Biochemist: A strand tryptophan, with greasy and acidic neighbours, marks our site on the ribosomal silencing factor RsfS from Bacteroidia.

The target: MVNKTRNSDSEHLIEAIVEGIRRKKGLDIINIDLKKLGNTECDNFIICHGNSNTHADSIAHSVEETVEEIENTRVWHKDGYQNAQWILLDYGDVMVHVFQEQYRRFYDLEELWADARIIQIESES

The starting minibinder: MTRLEEFEKLVERLIKVGAKKGVSPEEVLEEVKRVIQKAVEEGYDLEKASSPFYILVILSVIRNLFQ

This is the structural model for those sequences.
């Protein structure tokens, strides 16, 4: 039996989330690593945006479908689909934030967690 | 650091960010209390939180208060 246990469960989950975002061409993907702040509730935020509420909705649904497909994991809590300005997908250790672009800039979560390590993730290269 | 201490630090940062948006510390603190109270009324169990309850409180305050 070959067991690849070097990666954490969160790392595999994050990879599935990013794949879901990429499948619907989510924009400007970042990974905010909260672990260095001593946070015990959540390890990472994955943030991206779409260019419209329809695009943001499509990205968020793709994340849910892809994570279920690859990691056999359902979102624990979701919020924001009604207007798709800021969609939250809570997977416990990892939270996904899919914004419509103007709302990403307005809420500016990246500023609130500016002390965290922020990693840019290439959308498709 | 305990979950409560971590939360308090996030609230301090939230106050600083809110000031840039014209939101007073009192408004932030009042909204934090309101969101927590509503969550408890809806049945969230603070003592069993393996869930990211405090982070969700912060996110709710941002969504509600920063207009």
């Amino acid at each position: 039996m070959v067991n690849k246990t070097r990666n954490s469960d969160s790392e595999h989950l994050i990879e599935a989330i990013v794949e879901g975002i990429r499948r619907k061409k989510g924009l400007d993907i970042i990974n905010i690593d909260l672990k260095k702040l001593g946070n015990t509730e959540c390890d990472n935020f994955i943030i991206c945006h779409g260019n419209s509420n329809t695009h943001a909705d499509s990205i968020a649904h793709s994340v849910e479908e892809t994570v279920e497909e690859i990691e056999n994991t359902r979102v624990w809590h979701k919020d924001g689909y009604q207007n798709a300005q800021w969609i939250l997908l809570d997977y416990g250790d990892v939270m996904v934030h899919v914004f419509q672009e103007q709302y990403r800039r307005f809420y500016d979560l990246e500023e609130l967690w500016a002390d965290a390590r922020i990693i840019q993730i290439e959308s498709e290269s | 650091m305990t979950r409560l201490e971590e939360f308090e630090k996030l609230v301090e940062r939230l106050i600083k960010v809110g000031a840039k948006k014209g939101v007073s510390p009192e408004e932030v603190l009042e909204e934090v209390k309101r969101v927590i109270q509503k969550a408890v009324e809806e049945g969230y169990d603070l003592e069993k939180a393996s869930s990211p309850f405090y982070i969700l409180v912060i996110l709710s305050v941002i969504r509600n208060l920063f207009q």

Structural biologist: Every structure and binding outcome here is predicted rather than measured.

Biochemist: Does a binder variant with Arg3→Lys, Tyr44→Gln and Ile62→Tyr outperform the start?

Structural biologist: No, it is predicted to underperform. Originally, Arg3 in helix 1 pairs with target Glu41, Ile62 in helix 3 rests against target Trp86, Tyr107 and Leu109, and loop residue Tyr44 makes no steady contact. Tyrosine may crowd position 62, but no reliable pose emerges to check.

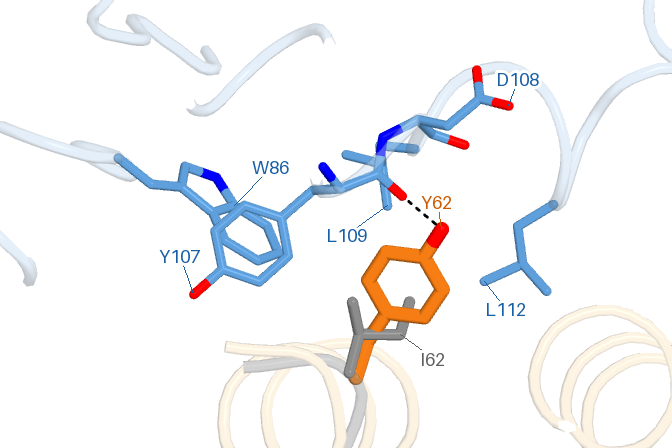
Ile62→Tyr, old side chain gray and new orange, with target Trp86, Tyr107 and Leu109 in blue. Throughout, dashed lines are the polar contacts of just the one model drawn; the text follows the consensus of the predictions, so the two can differ.

Biochemist: Any binding penalty from Leu14→Met with Leu56→Gly?

Structural biologist: Yes, a predicted penalty, and the pose is uncertain. Leu14 only grazes target Leu112, while Leu56 covers target Met95. Glycine would remove that cover and might loosen helix 3.

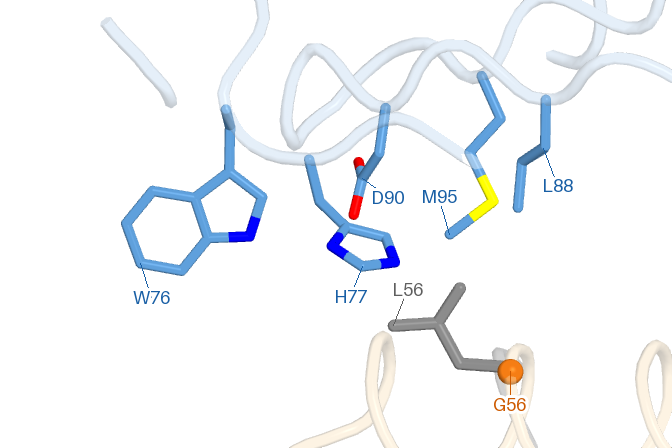
Leu56→Gly near target Leu88 and Met95.

Biochemist: True or false: Val17→Ile with Val61→Ala costs binding.

Structural biologist: True, the predicted loss is large, with no dependable pose. Val17 merely brushes target Glu111 and Leu112, and Val61 has no steady target partner, so the contacts don't explain it.

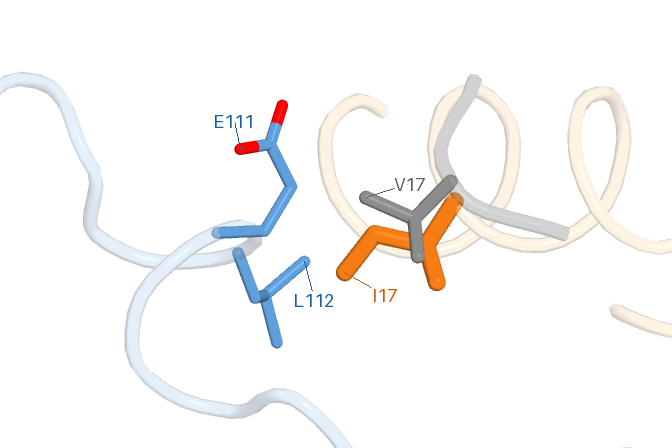
Val17→Ile, overlaid on the earlier pose, beside target Glu111 and Leu112.

Biochemist: Which way does binding move with Ser51→Gly and Pro52→Lys?

Structural biologist: Upward in the prediction, making this the current lead. Early in helix 3, Pro52 leans on target Glu41 and Met95. Lysine keeps the Met95 contact, forms a salt bridge with target Asp90 and hydrogen-bonds to the backbone of target Gly92. That may outweigh the backbone bonds binder Phe53 and Tyr54 lose to target Glu41, though Gly51, in only light contact, could contribute.

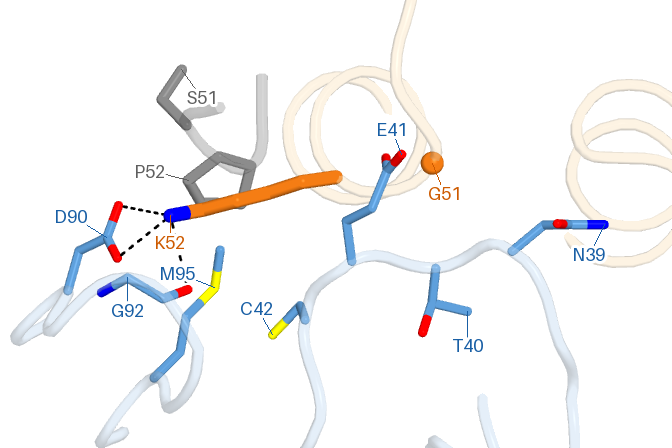
Pro52→Lys and Ser51→Gly with target Glu41, Asp90, Gly92 and Met95.

Biochemist: Does Glu6→Asp with Arg63→Asn beat the current lead?

Structural biologist: No, it is predicted to fall far behind. Asparagine still touches target Trp86 but loses arginine's bond to that backbone and its salt bridge with target Asp79, probably lacking the reach and charge. Position 6 also loosens its contact with target Leu37.

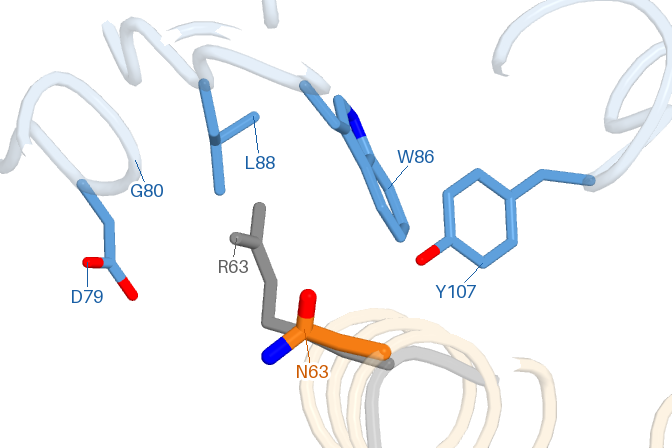
Arg63→Asn with target Asp79 and Trp86.

Biochemist: Any penalty from Lys52→Glu with Leu59→Glu?

Structural biologist: Yes, a heavy predicted one, and the pose shifts. Glu52 loses the bridge to target Asp90 and lands near the like-charged Asp79. Position 59 leaves target Trp86, His97, Leu109 and Trp113 for Tyr107. That largely nonpolar patch probably resists burying a carboxylate.

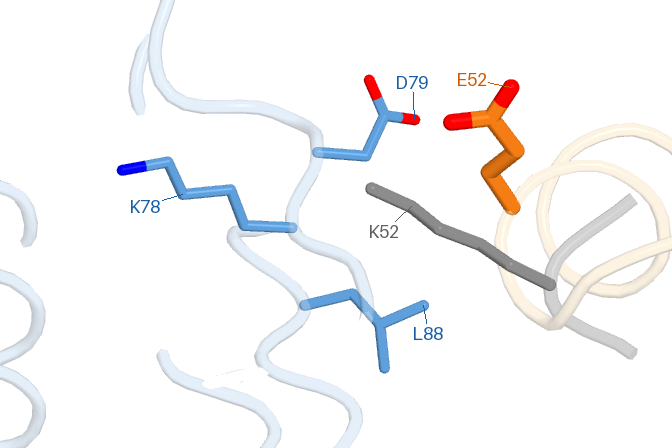
Lys52→Glu near target Lys78 and Asp79, with the old binder overlaid on the new pose.

Biochemist: True or false: Lys20→Arg with Ile62→Met sacrifices binding.

Structural biologist: False; predicted binding improves, and both replacements join the current lead. Arg20 in helix 1 keeps the bridge to target Glu111 and adds Asp108. Met62 retains target Trp86, Tyr107 and Leu112 and adds Leu109. Arginine's broad charged group or methionine's flexibility could be responsible.

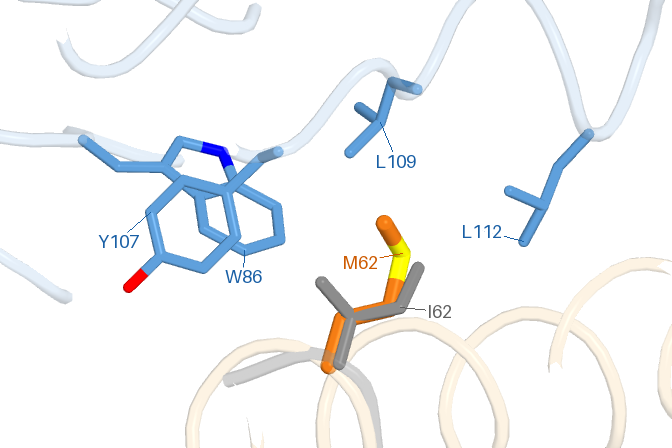
Ile62→Met among target Trp86, Tyr107, Leu109 and Leu112.

Biochemist: In which direction do Lys9→Arg, Ile58→Asn and Arg63→Gln take binding?

Structural biologist: Sharply downward, as computed, without a trustworthy pose. In the current lead, Lys9 pairs with target Asp115, Ile58 skims target Leu112 and Trp113, and Arg63 pairs with target Asp79. Neutralizing position 63 is again a suspect, but so is polar asparagine beside a greasy surface.

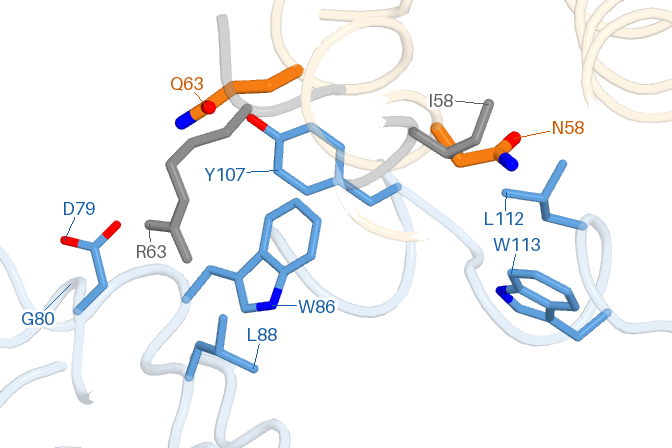
Arg63→Gln and Ile58→Asn with target Asp79, Trp86, Leu112 and Trp113.

Biochemist: Does the variant with Lys52→Thr and Phe66→Tyr bind better?

Structural biologist: No, it is predicted to bind far worse. Threonine keeps target Met95 but gives up Asp90 and the backbone bonds to target Thr40 and Gly92. In the binder's tail, Phe66 lies against target Phe106 and Tyr107, whereas tyrosine keeps only Tyr107. Either loss could matter.

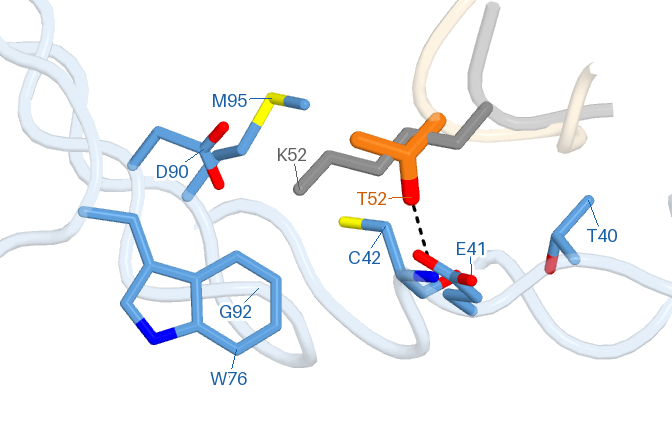
Lys52→Thr with target Asp90, Gly92 and Met95.

Biochemist: Any penalty from Val17→Ile, Arg20→Lys and Lys52→Arg?

Structural biologist: None predicted, and no bonus either, so the current lead stays. Ile17 adds target Leu112, and Arg52 holds target Asp90 while trading Met95 for Cys42 and Gly92 packing. Lys20 loses its bridges to target Asp108 and Glu111, so gains and losses may cancel.

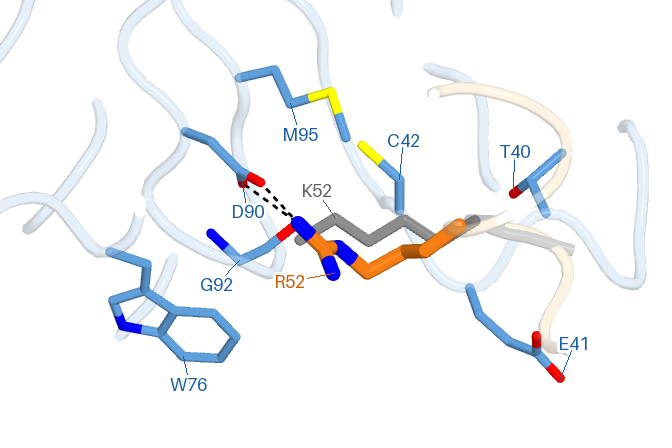
Lys52→Arg with target Cys42, Asp90 and Gly92.

Biochemist: True or false: Leu14→Phe with Ser50→Asn gives up binding.

Structural biologist: True, modelled binding drops. Phe14 meets target Leu112 as leucine does, and loop residue Asn50 settles against target Glu41. Binder Lys9 loses its bridge to target Asp115, but the local contacts offer no clear cause.

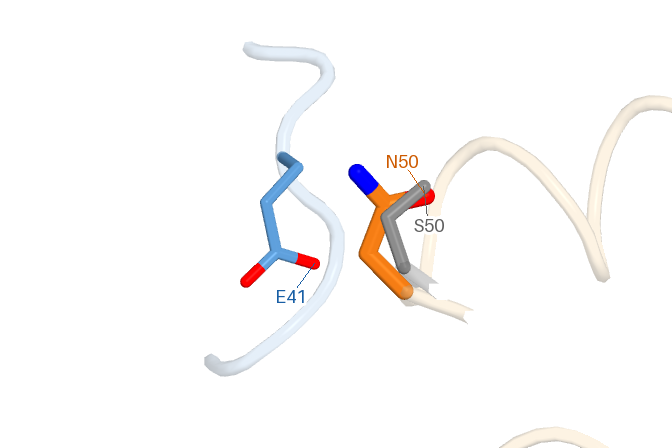
Ser50→Asn beside target Glu41.

Biochemist: Where does binding go with Val17→Leu, Lys52→Arg and Ile58→Val?

Structural biologist: Upward, by prediction, and this becomes the current lead. Leu17 exchanges target Glu111 for Asp108 and Leu112. Arg52 preserves lysine's polar contacts and reaches target Cys42 and Trp76, while Val58 stays marginal. Arg52 also appears in the variant that tied, so the gain may depend on its companions.

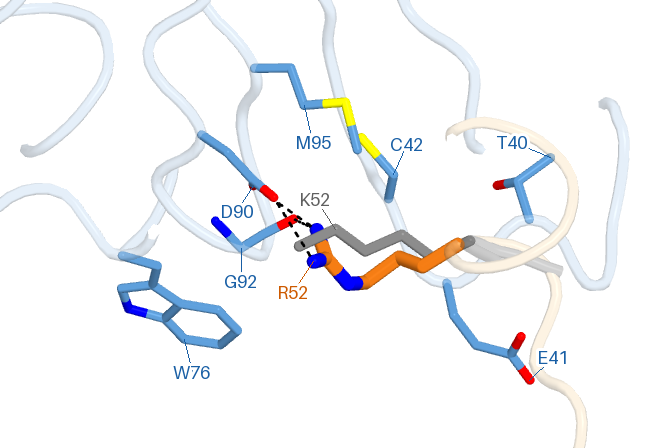
Lys52→Arg with target Cys42, Trp76 and Asp90.

Biochemist: Does Arg13→Trp with Leu59→Tyr outperform that design?

Structural biologist: No, it is predicted to underperform badly, and its placement is unclear. Arg13 bonds to the backbone of target Leu112 and forms a salt bridge with Asp115, which tryptophan cannot reproduce. Tyrosine may also be too bulky for leucine's place between target Trp86 and Trp113.

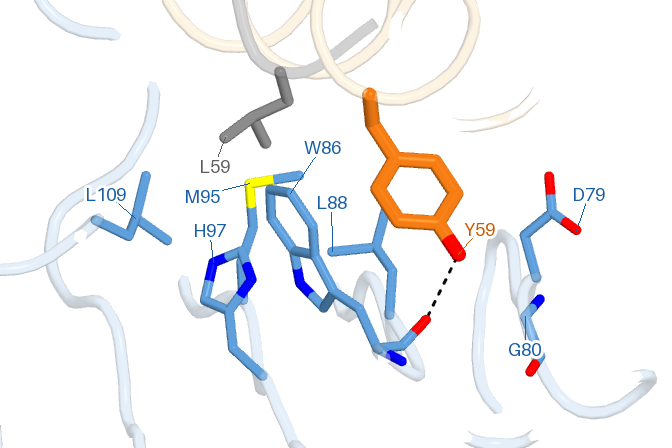
Leu59→Tyr with target Trp86, His97 and Leu109.

Biochemist: Any penalty from Gly51→Met with Ile55→Met?

Structural biologist: Yes, a large computed one. Met51 touches target Thr40 but loses glycine's backbone bond to target Glu41. Met55 keeps target Trp113 while leaving Phe45 and Met95 for Leu34 and Thr40. The longer chains may seat this end of helix 3 poorly.

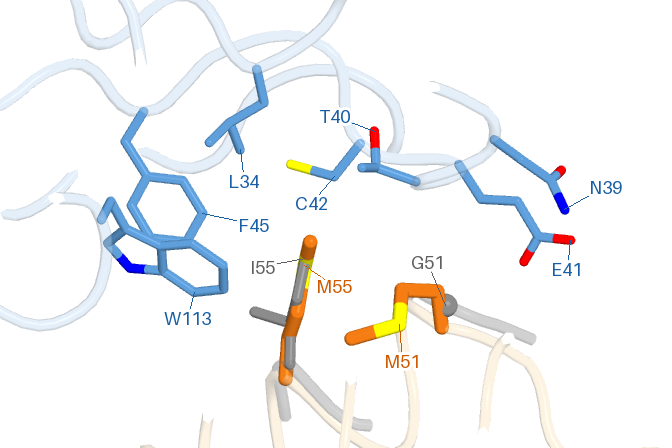
Ile55→Met and Gly51→Met with target Leu34, Thr40, Glu41 and Phe45.

Biochemist: True or false: Leu10→Phe with Leu14→Tyr costs binding.

Structural biologist: True, much of the predicted binding goes. Phe10 still meets target Trp113, and Tyr14 lies more fully on target Leu112, yet binder Met1 and Arg3 lose contacts around target Asn39 and Glu41. Perhaps the rings displace helix 1.

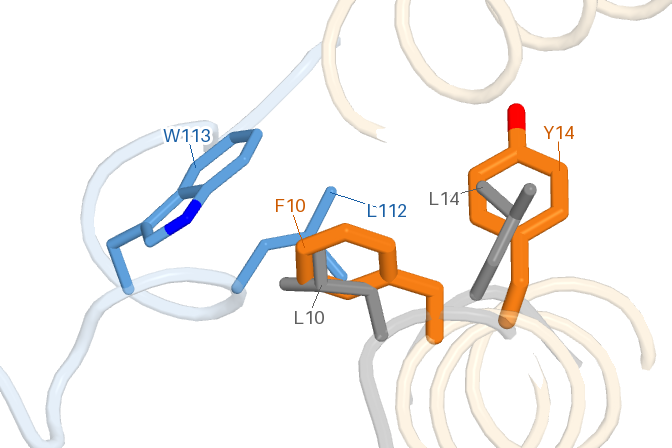
Leu10→Phe and Leu14→Tyr beside target Leu112 and Trp113.

Biochemist: Which direction for Thr2→Ser, Gly51→Ser and Arg52→Val?

Structural biologist: Steeply downward in predicted binding. Position 2 stays peripheral, and Ser51 still hydrogen-bonds to target Glu41. Valine touches target Glu41 and Met95 but forfeits the links to target Asp90, Thr40 and Gly92, plausibly the main damage.

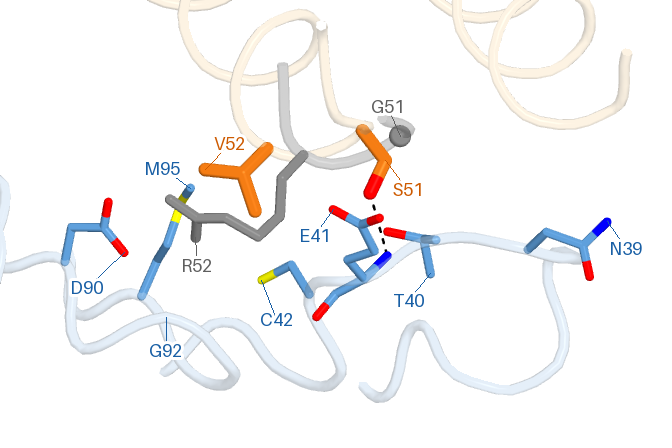
Arg52→Val and Gly51→Ser with target Thr40, Glu41, Asp90 and Met95.

Biochemist: Does Arg13→His with Gln67→Met outdo the current lead?

Structural biologist: No, it is predicted to do far worse. His13 loses the bridge to target Asp115 and bonds to the backbone of target Tyr107 instead of Leu112. Terminal Met67 gains target Trp86 and Tyr107, while the binder's opposite end loses contacts. The added packing apparently cannot compensate.

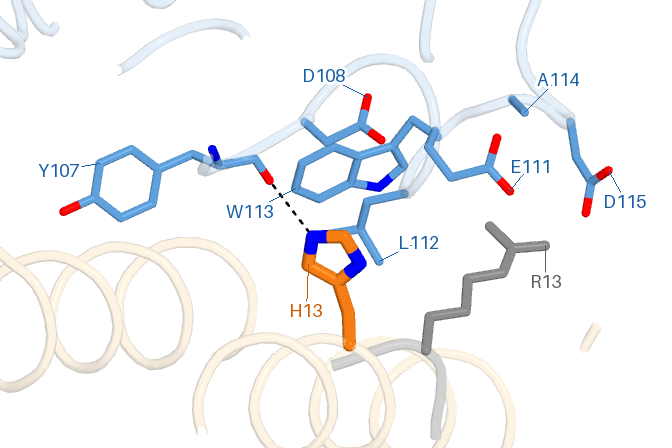
Arg13→His with target Tyr107, Asp108, Leu112 and Asp115.

Biochemist: Which design is best overall?

Structural biologist: The one carrying Val17→Leu, Lys20→Arg, Ser51→Gly, Pro52→Arg, Ile58→Val and Ile62→Met. It is predicted to bind far better than the start, with a confidently modelled interface.

Its sequence: MTRLEEFEKLVERLIKLGARKGVSPEEVLEEVKRVIQKAVEEGYDLEKASGRFYILVVLSVMRNLFQ

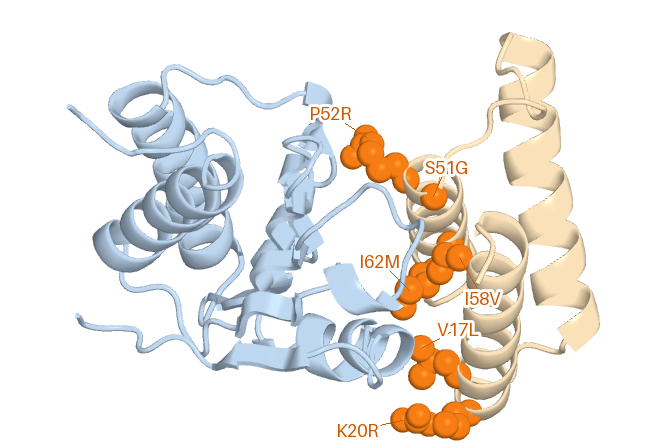
The final complex, target pale blue and binder pale orange, with side chains differing from the start as orange spheres.

Biochemist: So what does this target want from a binder?

Structural biologist: The predictions favor a nonpolar centre ringed by positive charge. Medium-sized greasy side chains fill the centre: Ile55 on target Phe45 and Met95, Leu59 and Met62 on target Trp86 and Leu109, Leu10 on target Trp113, and Leu17 on target Leu112. Leu56 and Phe66 extend that surface.

Around it, they favor long basic side chains: arginine or lysine at 52 for target Asp90, Arg63 for target Asp79, Lys9 and Arg13 for target Asp115, and Arg20 for target Asp108. Small Gly51 sits against the target's Glu41 loop.

They disfavor variants that put acids at binder positions 52 and 59, remove the charge at 13, 52 or 63, or swap the central aliphatic residues for aromatic rings. Every variant combines replacements, so each single-position preference remains an inference.